Mutating an antibody Fv against a mitochondrial import subunit

The target was a mitochondrial import inner membrane translocase subunit from Chytriomycetaceae, or possibly one domain of it. Its site was largely helical, with hydrophobic side chains lying among polar and charged ones.

Target sequence: MEHLSESEKKDVSQFVQEEQQRAAFQQQIHLFTDVCWDKCLVNSKVKSGLDRYDEACISQCVERFVDSTKVIVNVFNQVAKDRNQ

Starting Fv: VH: EVQLQESGPSLVKPSQTLSLTCSVTGDSVTGRGWSWIRKFPGNKLEYMGYINHRGDTTYHPSLKSRISITRDTSKNQYYLQLNSVTTEDTATYYCASLASGVWGAGTTVTVSS VL: DIVLTQSPATLSVTPGDSVSLSCRASQSVLDLLHWYQQKSHESPRLLIKYANERASGIPSRFSGSGSGTDFTLSINSVETEDFGMYFCQQLMQLPLTFGGGTKLEIK

Co-folded model of the target and the binder:
């Protein structure tokens, strides 16, 4: 008979909370990417893709806005991995 | 030049589903994130939700239980579905890119018996 | 949620007057703030992006200033086509939010 202990209930609640925070942070990163796309790629419509300068601009732009928010440290490390657009 | 145009019904009965289409020209629907916004009588604007360039969605918490935003990349369109509408959902609905500040013309939807 | 408070709610002026519209954020939005004009039965028109950059085609009588929490839209020598609603919008945090608007009307 399956019955969750108080420890198991606490573990499930913490997991759900962490997944909600991660999802909210990912959505925030996509917003900042959309903003930074607009700010960095003023003339990008004449290009066929992103060059290294454009990628650096977007990455630095997103990181700057992330640093300005009050986000948890472990979510910040995920941002560094996902900045490849 | 990016252009957005809303289409859908102007009258929807209470408890039904409101379905709207946004047609995007001048950019790919996968090229940026897109939003749905509505303006209530009295000029209050409400952000409803956002679909990012990957197709992932974020919804305003007050609508989360009854809203869906989707897209069709082959038609270069994205969509709003709002379930179980009431007269309080009467508004002008806009599609937009809020990062770039580009809005569609808007479509007025009345929810009435 | 970030609340944007616009003041005044209504501003009655004569053409030729210069005016300032205020938008105050409940927490910092850096420079991530847009200003829109909306006339009756029209879609919002982007005036100022990122606090202080005029959008393409916007007359130089419009200017924006501020950062963080306090923002101002200035209109130098109001013209008859300028009457209507003005909204601010923040891009700092989801859900995105709008101010309640300022109605600019003829005295």
């Amino acid at each position: 008979m399956e019955h969750l202990s108080e420890s198991e209930k606490k573990d499930v609640s913490q997991f759900v909370q962490e997944e909600q925070q991660r999802a909210a942070f990912q959505q925030q990163i996509h917003l900042f990417t959309d903003v930074c796309w607009d700010k960095c790629l003023v003339n990008s419509k004449v290009k066929s893709g992103l060059d290294r300068y454009d990628e650096a601009c977007i990455s630095q732009c997103v990181e700057r806005f992330v640093d300005s928010t009050k986000v948890i440290v472990n979510v910040f490390n995920q941002v560094a991995k996902d900045r490849n657009q | 030049e990016v252009q957005l145009q809303e289409s859908g019904p102007s009258l929807v009965k209470p408890s039904q589903t409101l379905s709207l289409t946004c047609s995007v020209t001048g950019d790919s629907v996968t090229g940026r994130g897109w939003s749905w916004i509505r303006k209530f009588p009295g000029n209050k604007l409400e952000y409803m939700g956002y679909i990012n360039h990957r197709g992932d969605t974020t919804y305003h918490p007050s609508l989360k239980s009854r809203i869906s935003i989707t897209r069709d990349t082959s038609k270069n369109q994205y969509y709003l579905q709002l379930n179980s509408v009431t007269t309080e959902d009467t508004a002008t609905y806009y599609c937009a890119s809020l990062a770039s500040g580009v809005w569609g013309a808007g479509t007025t939807v009345t929810v009435s018996s | 949620d970030i609340v944007l408070t616009q003041s005044p709610a209504t501003l009655s002026v004569t053409p030729g007057d210069s005016v300032s519209l205020s938008c105050r954020a409940s927490q910092s939005v850096l420079d991530l703030l847009h200003w829109y004009q909306q006339k009756s039965h029209e879609s919002p028109r982007l005036l100022i992006k990122y606090a202080n950059e005029r959008a393409s085609g916007i007359p130089s009588r419009f200017s924006g200033s501020g950062s963080g929490t306090d923002f101002t839209l200035s209109i130098n020598s109001v013209e008859t086509e300028d009457f209507g609603m003005y909204f601010c919008q923040q891009l700092m945090q989801l859900p995105l939010t709008f101010g309640g608007g300022t109605k600019l009307e003829i005295k």

All structures and outcomes here were computed, not measured. Binder residues are marked VH or VL and numbered sequentially along each chain, and unmarked residues are the target's. Each mutant was made from, and compared with, the best design so far, called the parent.

1. VL L96→V was predicted to be binding-neutral. In the parent, this CDR-L3 leucine packed against target L31. Valine, one carbon shorter, only grazed it, and VL L91 also lost its contact with V35. The interface apparently tolerated looser packing here, and the parent was kept.

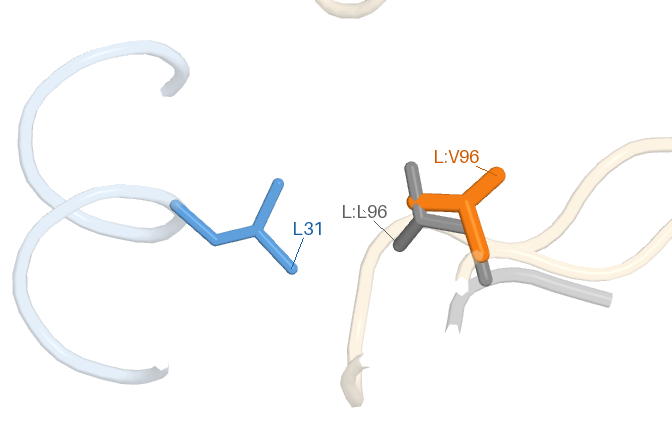
VL L96→V beside target L31, with the old side chain gray, the new one orange and target residues blue. In every panel, a dashed line is a polar contact in that particular model; only those that persist from model to model count as bonds in the text.

2. Predicted affinity after VL M92→L stood level with that of the parent. Both residues hydrogen-bonded to Q28 through the CDR-L3 backbone, which requires no particular side chain. Leucine added packing on F32, and VL Y50 gained contact with D38, while VL L91 lost V35. The exchange brought no net benefit, so methionine stayed.

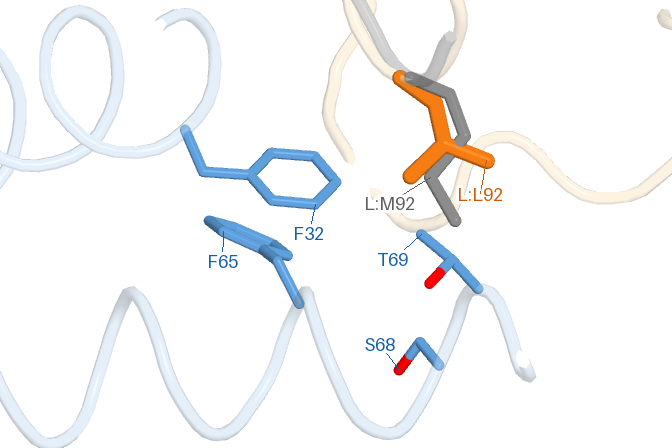
VL M92→L with target F32, F65, S68 and T69.

3. In the VH G31→W/T58→F mutant, the modelled hold on the target was stronger. The CDR-H1 glycine had hardly reached W37. Tryptophan at this position made a backbone hydrogen bond to W37 and spread its ring over L41, K47, G49 and L50. In CDR-H2, threonine had packed on and hydrogen-bonded to Q27, whereas phenylalanine merely brushed D34. The pose also shifted. VH R32 gained a hydrogen bond to the L41 backbone, VH N52 gained one to D34, and VH Y50 packed on L31. In exchange, VH Y50 and VH N52 gave up contacts with H30, and VH G33 lost its bond to D34. The gain could not be assigned to either mutation alone, and both were carried into the new parent.

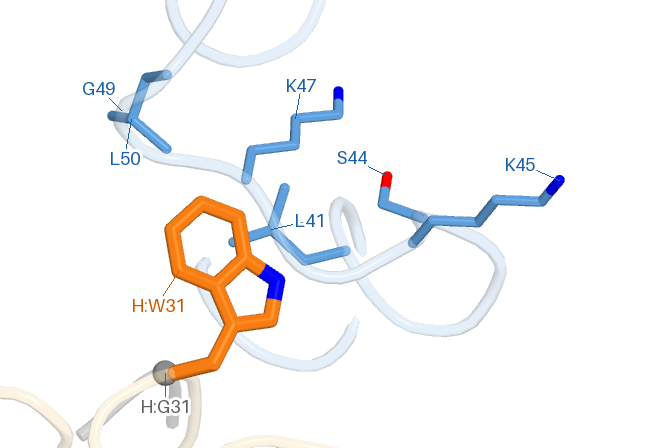
VH G31→W with target L41, S44, K45, K47, G49 and L50, the old binder laid onto the new pose.

4. Given VL Y50→F, the model expected unaltered binding. This CDR-L2 ring lay against V35 and K39 with or without its hydroxyl. An aromatic face suits both a valine and the aliphatic stem of a lysine, and the hydroxyl seemed to add little in this pose. Tyrosine was retained.

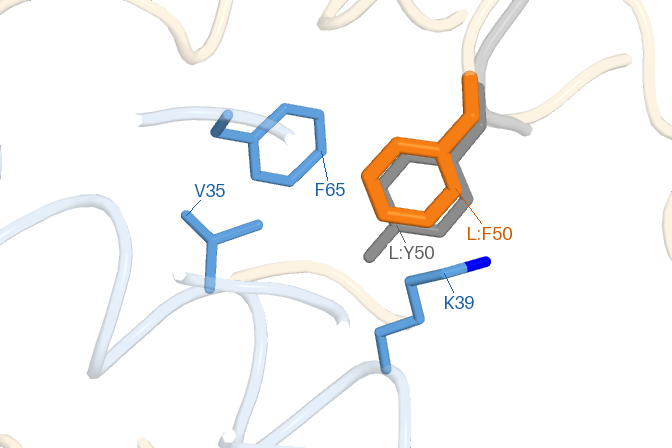
VL Y50→F with target V35, K39 and F65.

5. VH W31→N/VL D31→F was a predicted loss for binding. Asparagine in CDR-H1 kept the backbone bond to W37 but none of the tryptophan's packing. In CDR-L1, phenylalanine traded the aspartate's salt bridge with R64 for packing on F65. VL L30 lost its own contact with F65, and VL L91 lost V35. Either the missing ring or the missing charge pair could have contributed, and neither mutation was kept.

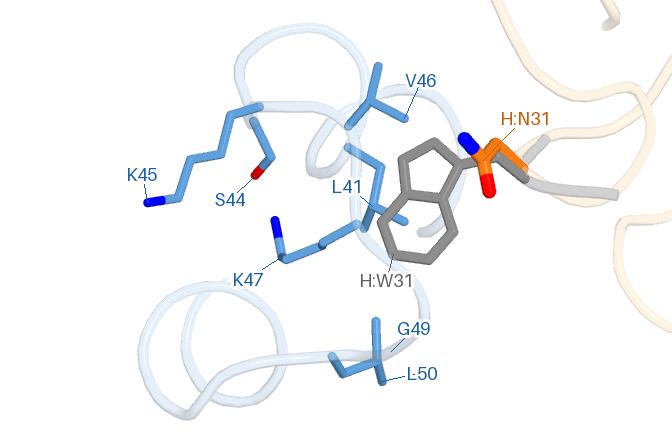
VH W31→N with target L41, S44 to K47, G49 and L50.

6. Computed affinity after VH H53→E fell below that of the parent. The CDR-H2 histidine had packed on W37, but glutamate instead put a negative charge near D34. The pose moved, and VH W31 lost its bond to W37 and its packing on L41 and G49. New contacts, from VH G33 to D34, VH L98 to L31 and VL D31 to K39, did not compensate. Charge repulsion and the lost ring contact were both plausible causes. Histidine stayed.

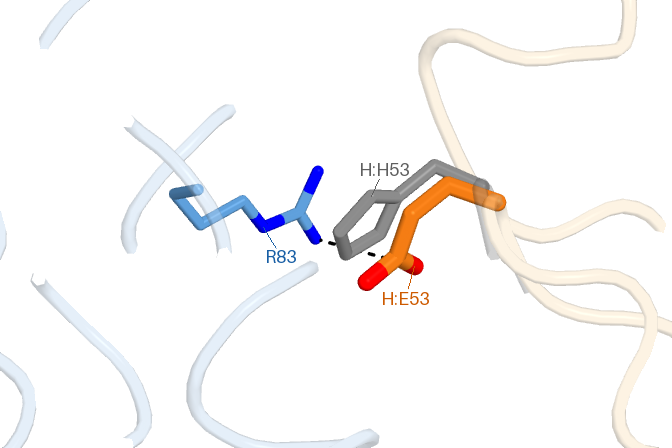
VH H53→E with target R83, the old binder laid onto the new pose.

7. In the VH W31→Q mutant, the predicted hold on the target was unchanged. Like asparagine, glutamine preserved the backbone bond to W37 and gave up the packing on L41, K47, G49 and L50. The large ring was therefore less necessary than its contacts suggested. This cast some suspicion on VL D31→F in mutant 5, although asparagine and glutamine need not behave alike. The parent kept its tryptophan.

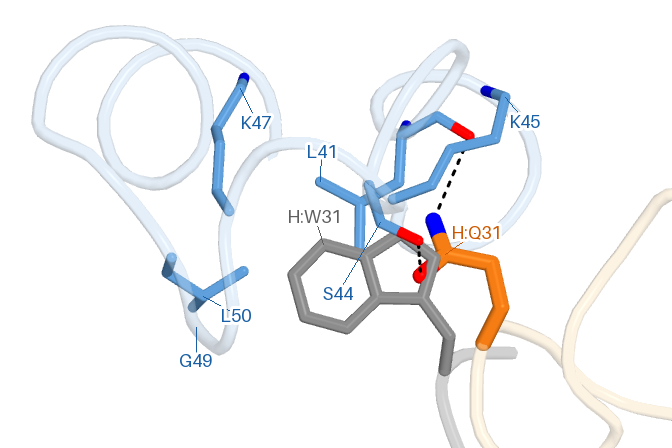
VH W31→Q with target L41, S44, K45, K47, G49 and L50.

8. With VH R32→F/VL L30→E, the model expected diminished binding. The CDR-H1 arginine had packed on D38 and hydrogen-bonded to the L41 backbone. Phenylalanine packed on D38, L41 and V42 but could not donate that bond. In CDR-L1, leucine had covered F65 and S68, while glutamate kept only S68, adding a hydrogen bond to it. VH F58 gained contact with H30. Removing a positive donor beside an aspartate and placing a charge beside an aromatic patch could each have been costly. Both mutations were dropped.

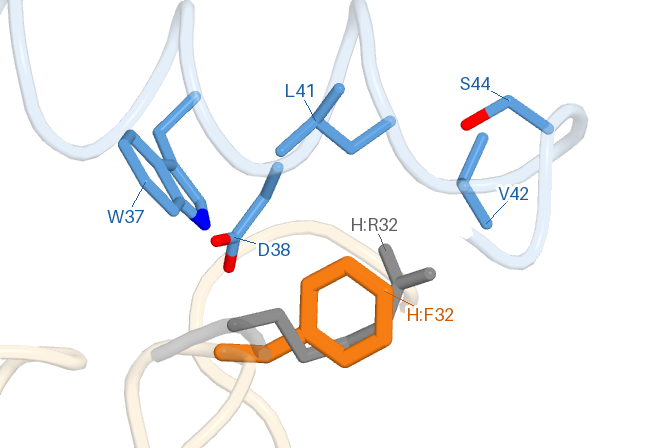
VH R32→F with target W37, D38, L41, V42 and S44.

9. VL L94→F came out binding-neutral in the prediction. The CDR-L3 leucine had packed on Q27 and L31, whereas phenylalanine made only glancing contact with L31. The larger, flatter side chain did not cover more of the helix, yet the lost packing carried no clear penalty. Leucine remained.

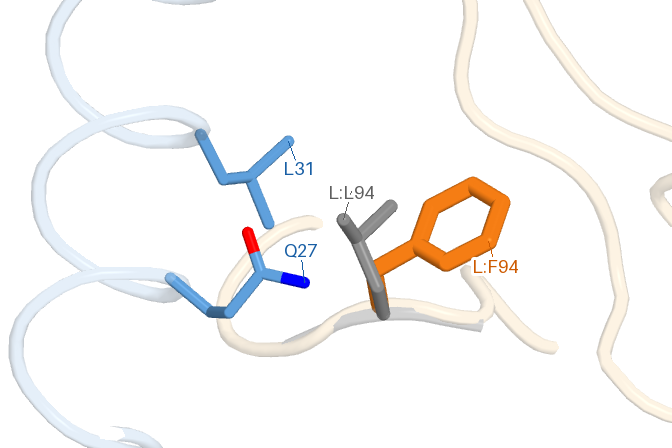
VL L94→F with target Q27 and L31.

10. Modelled affinity after VH S28→R matched that of the parent. Serine sat in CDR-H1 at the rim of the interface, just within reach of V46. Arginine found no lasting contact, and a charge without a partner presumably had little to offer. The parent was unchanged.

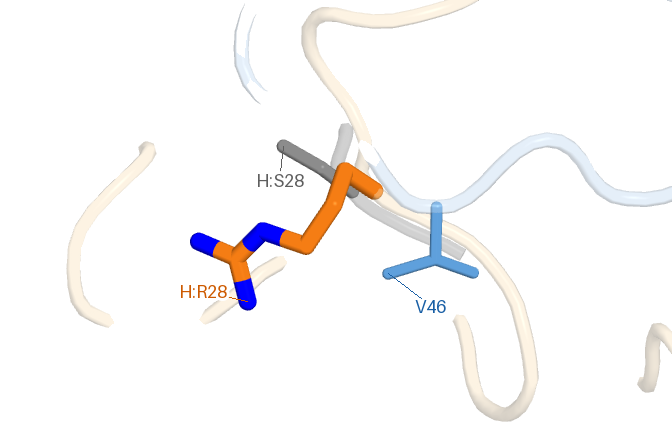
VH S28→R with target V46.

11. In the VH H53→P/VL L94→P mutant, the computed hold on the target was weaker. Proline in CDR-H2 lost the histidine's packing on W37, while proline in CDR-L3 still packed on Q27 and L31. The pose shifted, with VH N52 returning to H30 and VH F58 meeting Q27. VH W31 left L41 and G49, and VH R32 lost its bond to the L41 backbone. The resemblance to mutant 6 suggested that the histidine helped to seat CDR-H1, although either proline could have distorted its loop. Neither was adopted.

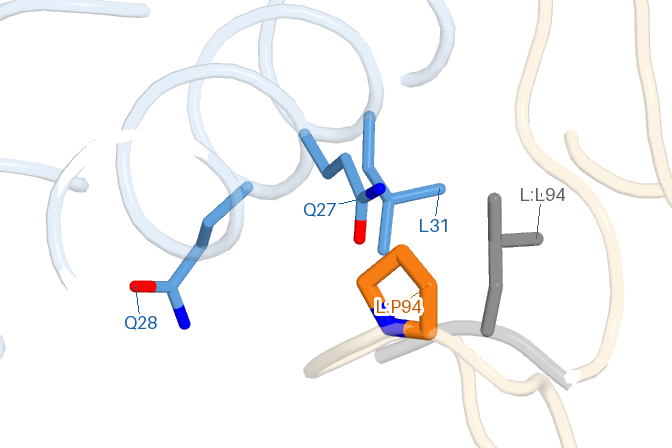
VL L94→P with target Q27, Q28 and L31, shown at the site of the mutation.

12. Given VH L98→R, the model expected improved binding. The CDR-H3 leucine had rested against D34, a hydrocarbon beside an acid. Arginine formed a salt bridge with D38, one helical turn further along. VH W31 lost G49 but gained packing on W37 and K45 and a hydrogen bond to the S44 backbone. VH A99 lost its backbone bond to D38, and VL L91 lost V35. This single mutation accounted for the gain, probably by matching the charge of the acidic surface, and the mutant became the parent.

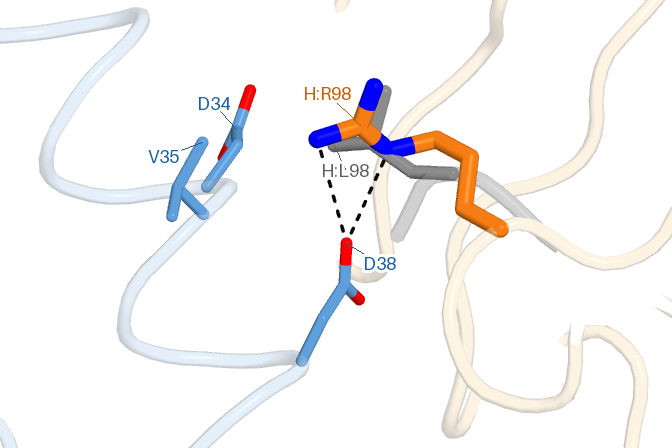
VH L98→R with target D34, V35 and D38.

13. VH S100→N was predicted to be neither a gain nor a loss for binding. This CDR-H3 serine had no persistent contact with the target, and asparagine only just reached V42. A small polar exchange so far out seemed to matter little, and serine was kept.

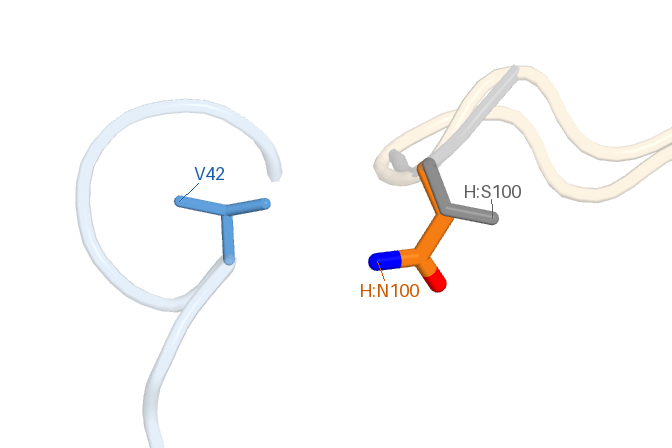
VH S100→N with target V42.

14. Expected affinity after VL M92→F was on a par with that of the parent. By now the CDR-L3 methionine packed on F32 as well as making its backbone bond to Q28. Phenylalanine preserved both and added packing on Q28. Together with mutant 2, this suggested that the position accepted several hydrophobic shapes without preference. Methionine stayed again.

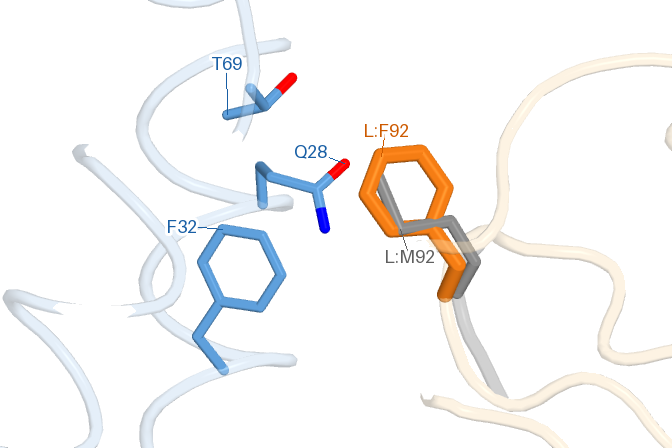
VL M92→F with target Q28, F32 and T69.

15. In the VH Y50→K/N52→K mutant, the predicted hold on the target was weaker. Both CDR-H2 residues had packed on and hydrogen-bonded to D34, and the tyrosine had also covered L31. Each lysine formed a salt bridge with D34, but L31 lost its contacts with VH position 50 and VH F58. Crowding flexible positive charges around one aspartate may not have repaid the lost hydrophobic packing. The mutations were not tested separately, and the parent was retained.

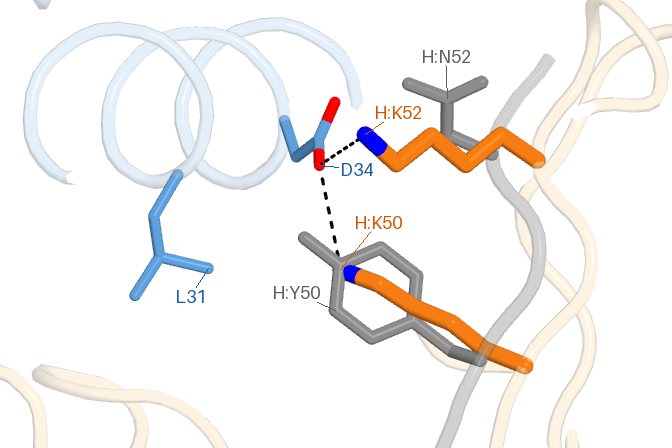
VH Y50→K/N52→K with target L31 and D34.

The best design overall was mutant 12, which carried VH G31→W/T58→F/L98→R. Its predicted binding was far better than that of the starting Fv, although the modelled interface was only moderately confident.

Final Fv: VH: EVQLQESGPSLVKPSQTLSLTCSVTGDSVTWRGWSWIRKFPGNKLEYMGYINHRGDTFYHPSLKSRISITRDTSKNQYYLQLNSVTTEDTATYYCASRASGVWGAGTTVTVSS VL: DIVLTQSPATLSVTPGDSVSLSCRASQSVLDLLHWYQQKSHESPRLLIKYANERASGIPSRFSGSGSGTDFTLSINSVETEDFGMYFCQQLMQLPLTFGGGTKLEIK

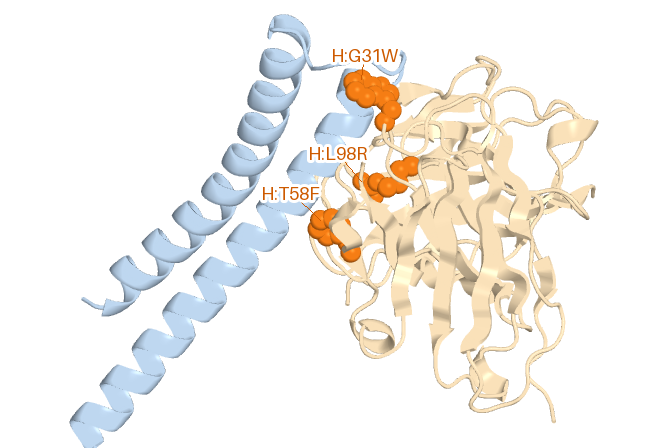
The final complex, with the target pale blue, the binder pale orange and side chains that differ from the start as orange spheres.

The predictions favored a binder that matched the acidic pair D34 and D38 while covering the hydrophobic surface beside it. The clearest single preference was for arginine over leucine at VH 98, facing D38. At D34, the neutral hydrogen-bonding pair VH Y50 and VH N52 did better than a pair of lysines. Histidine at VH 53 lay against W37, and VH R32 bonded to the backbone of the L41 to S44 loop. VH W31 and VH F58 helped as a pair, though glutamine served about as well at VH 31, keeping the backbone bond to W37.

On VL, the modelled interface rested on leucines at 30 and 32 against F32 and F65, an aromatic ring at 50 against V35 and K39, and a backbone bond from 92 to Q28. The hydrophobic swaps at VL 92, 94 and 96 made little difference, as did the rim mutations at VH 28 and 100. The predictions argued against an acid at VH 53, near D34. Less certainly, because the evidence came from double mutants, they disfavored prolines at VH 53 and VL 94, a charge at VL 30, and the loss of VH R32 or VL D31.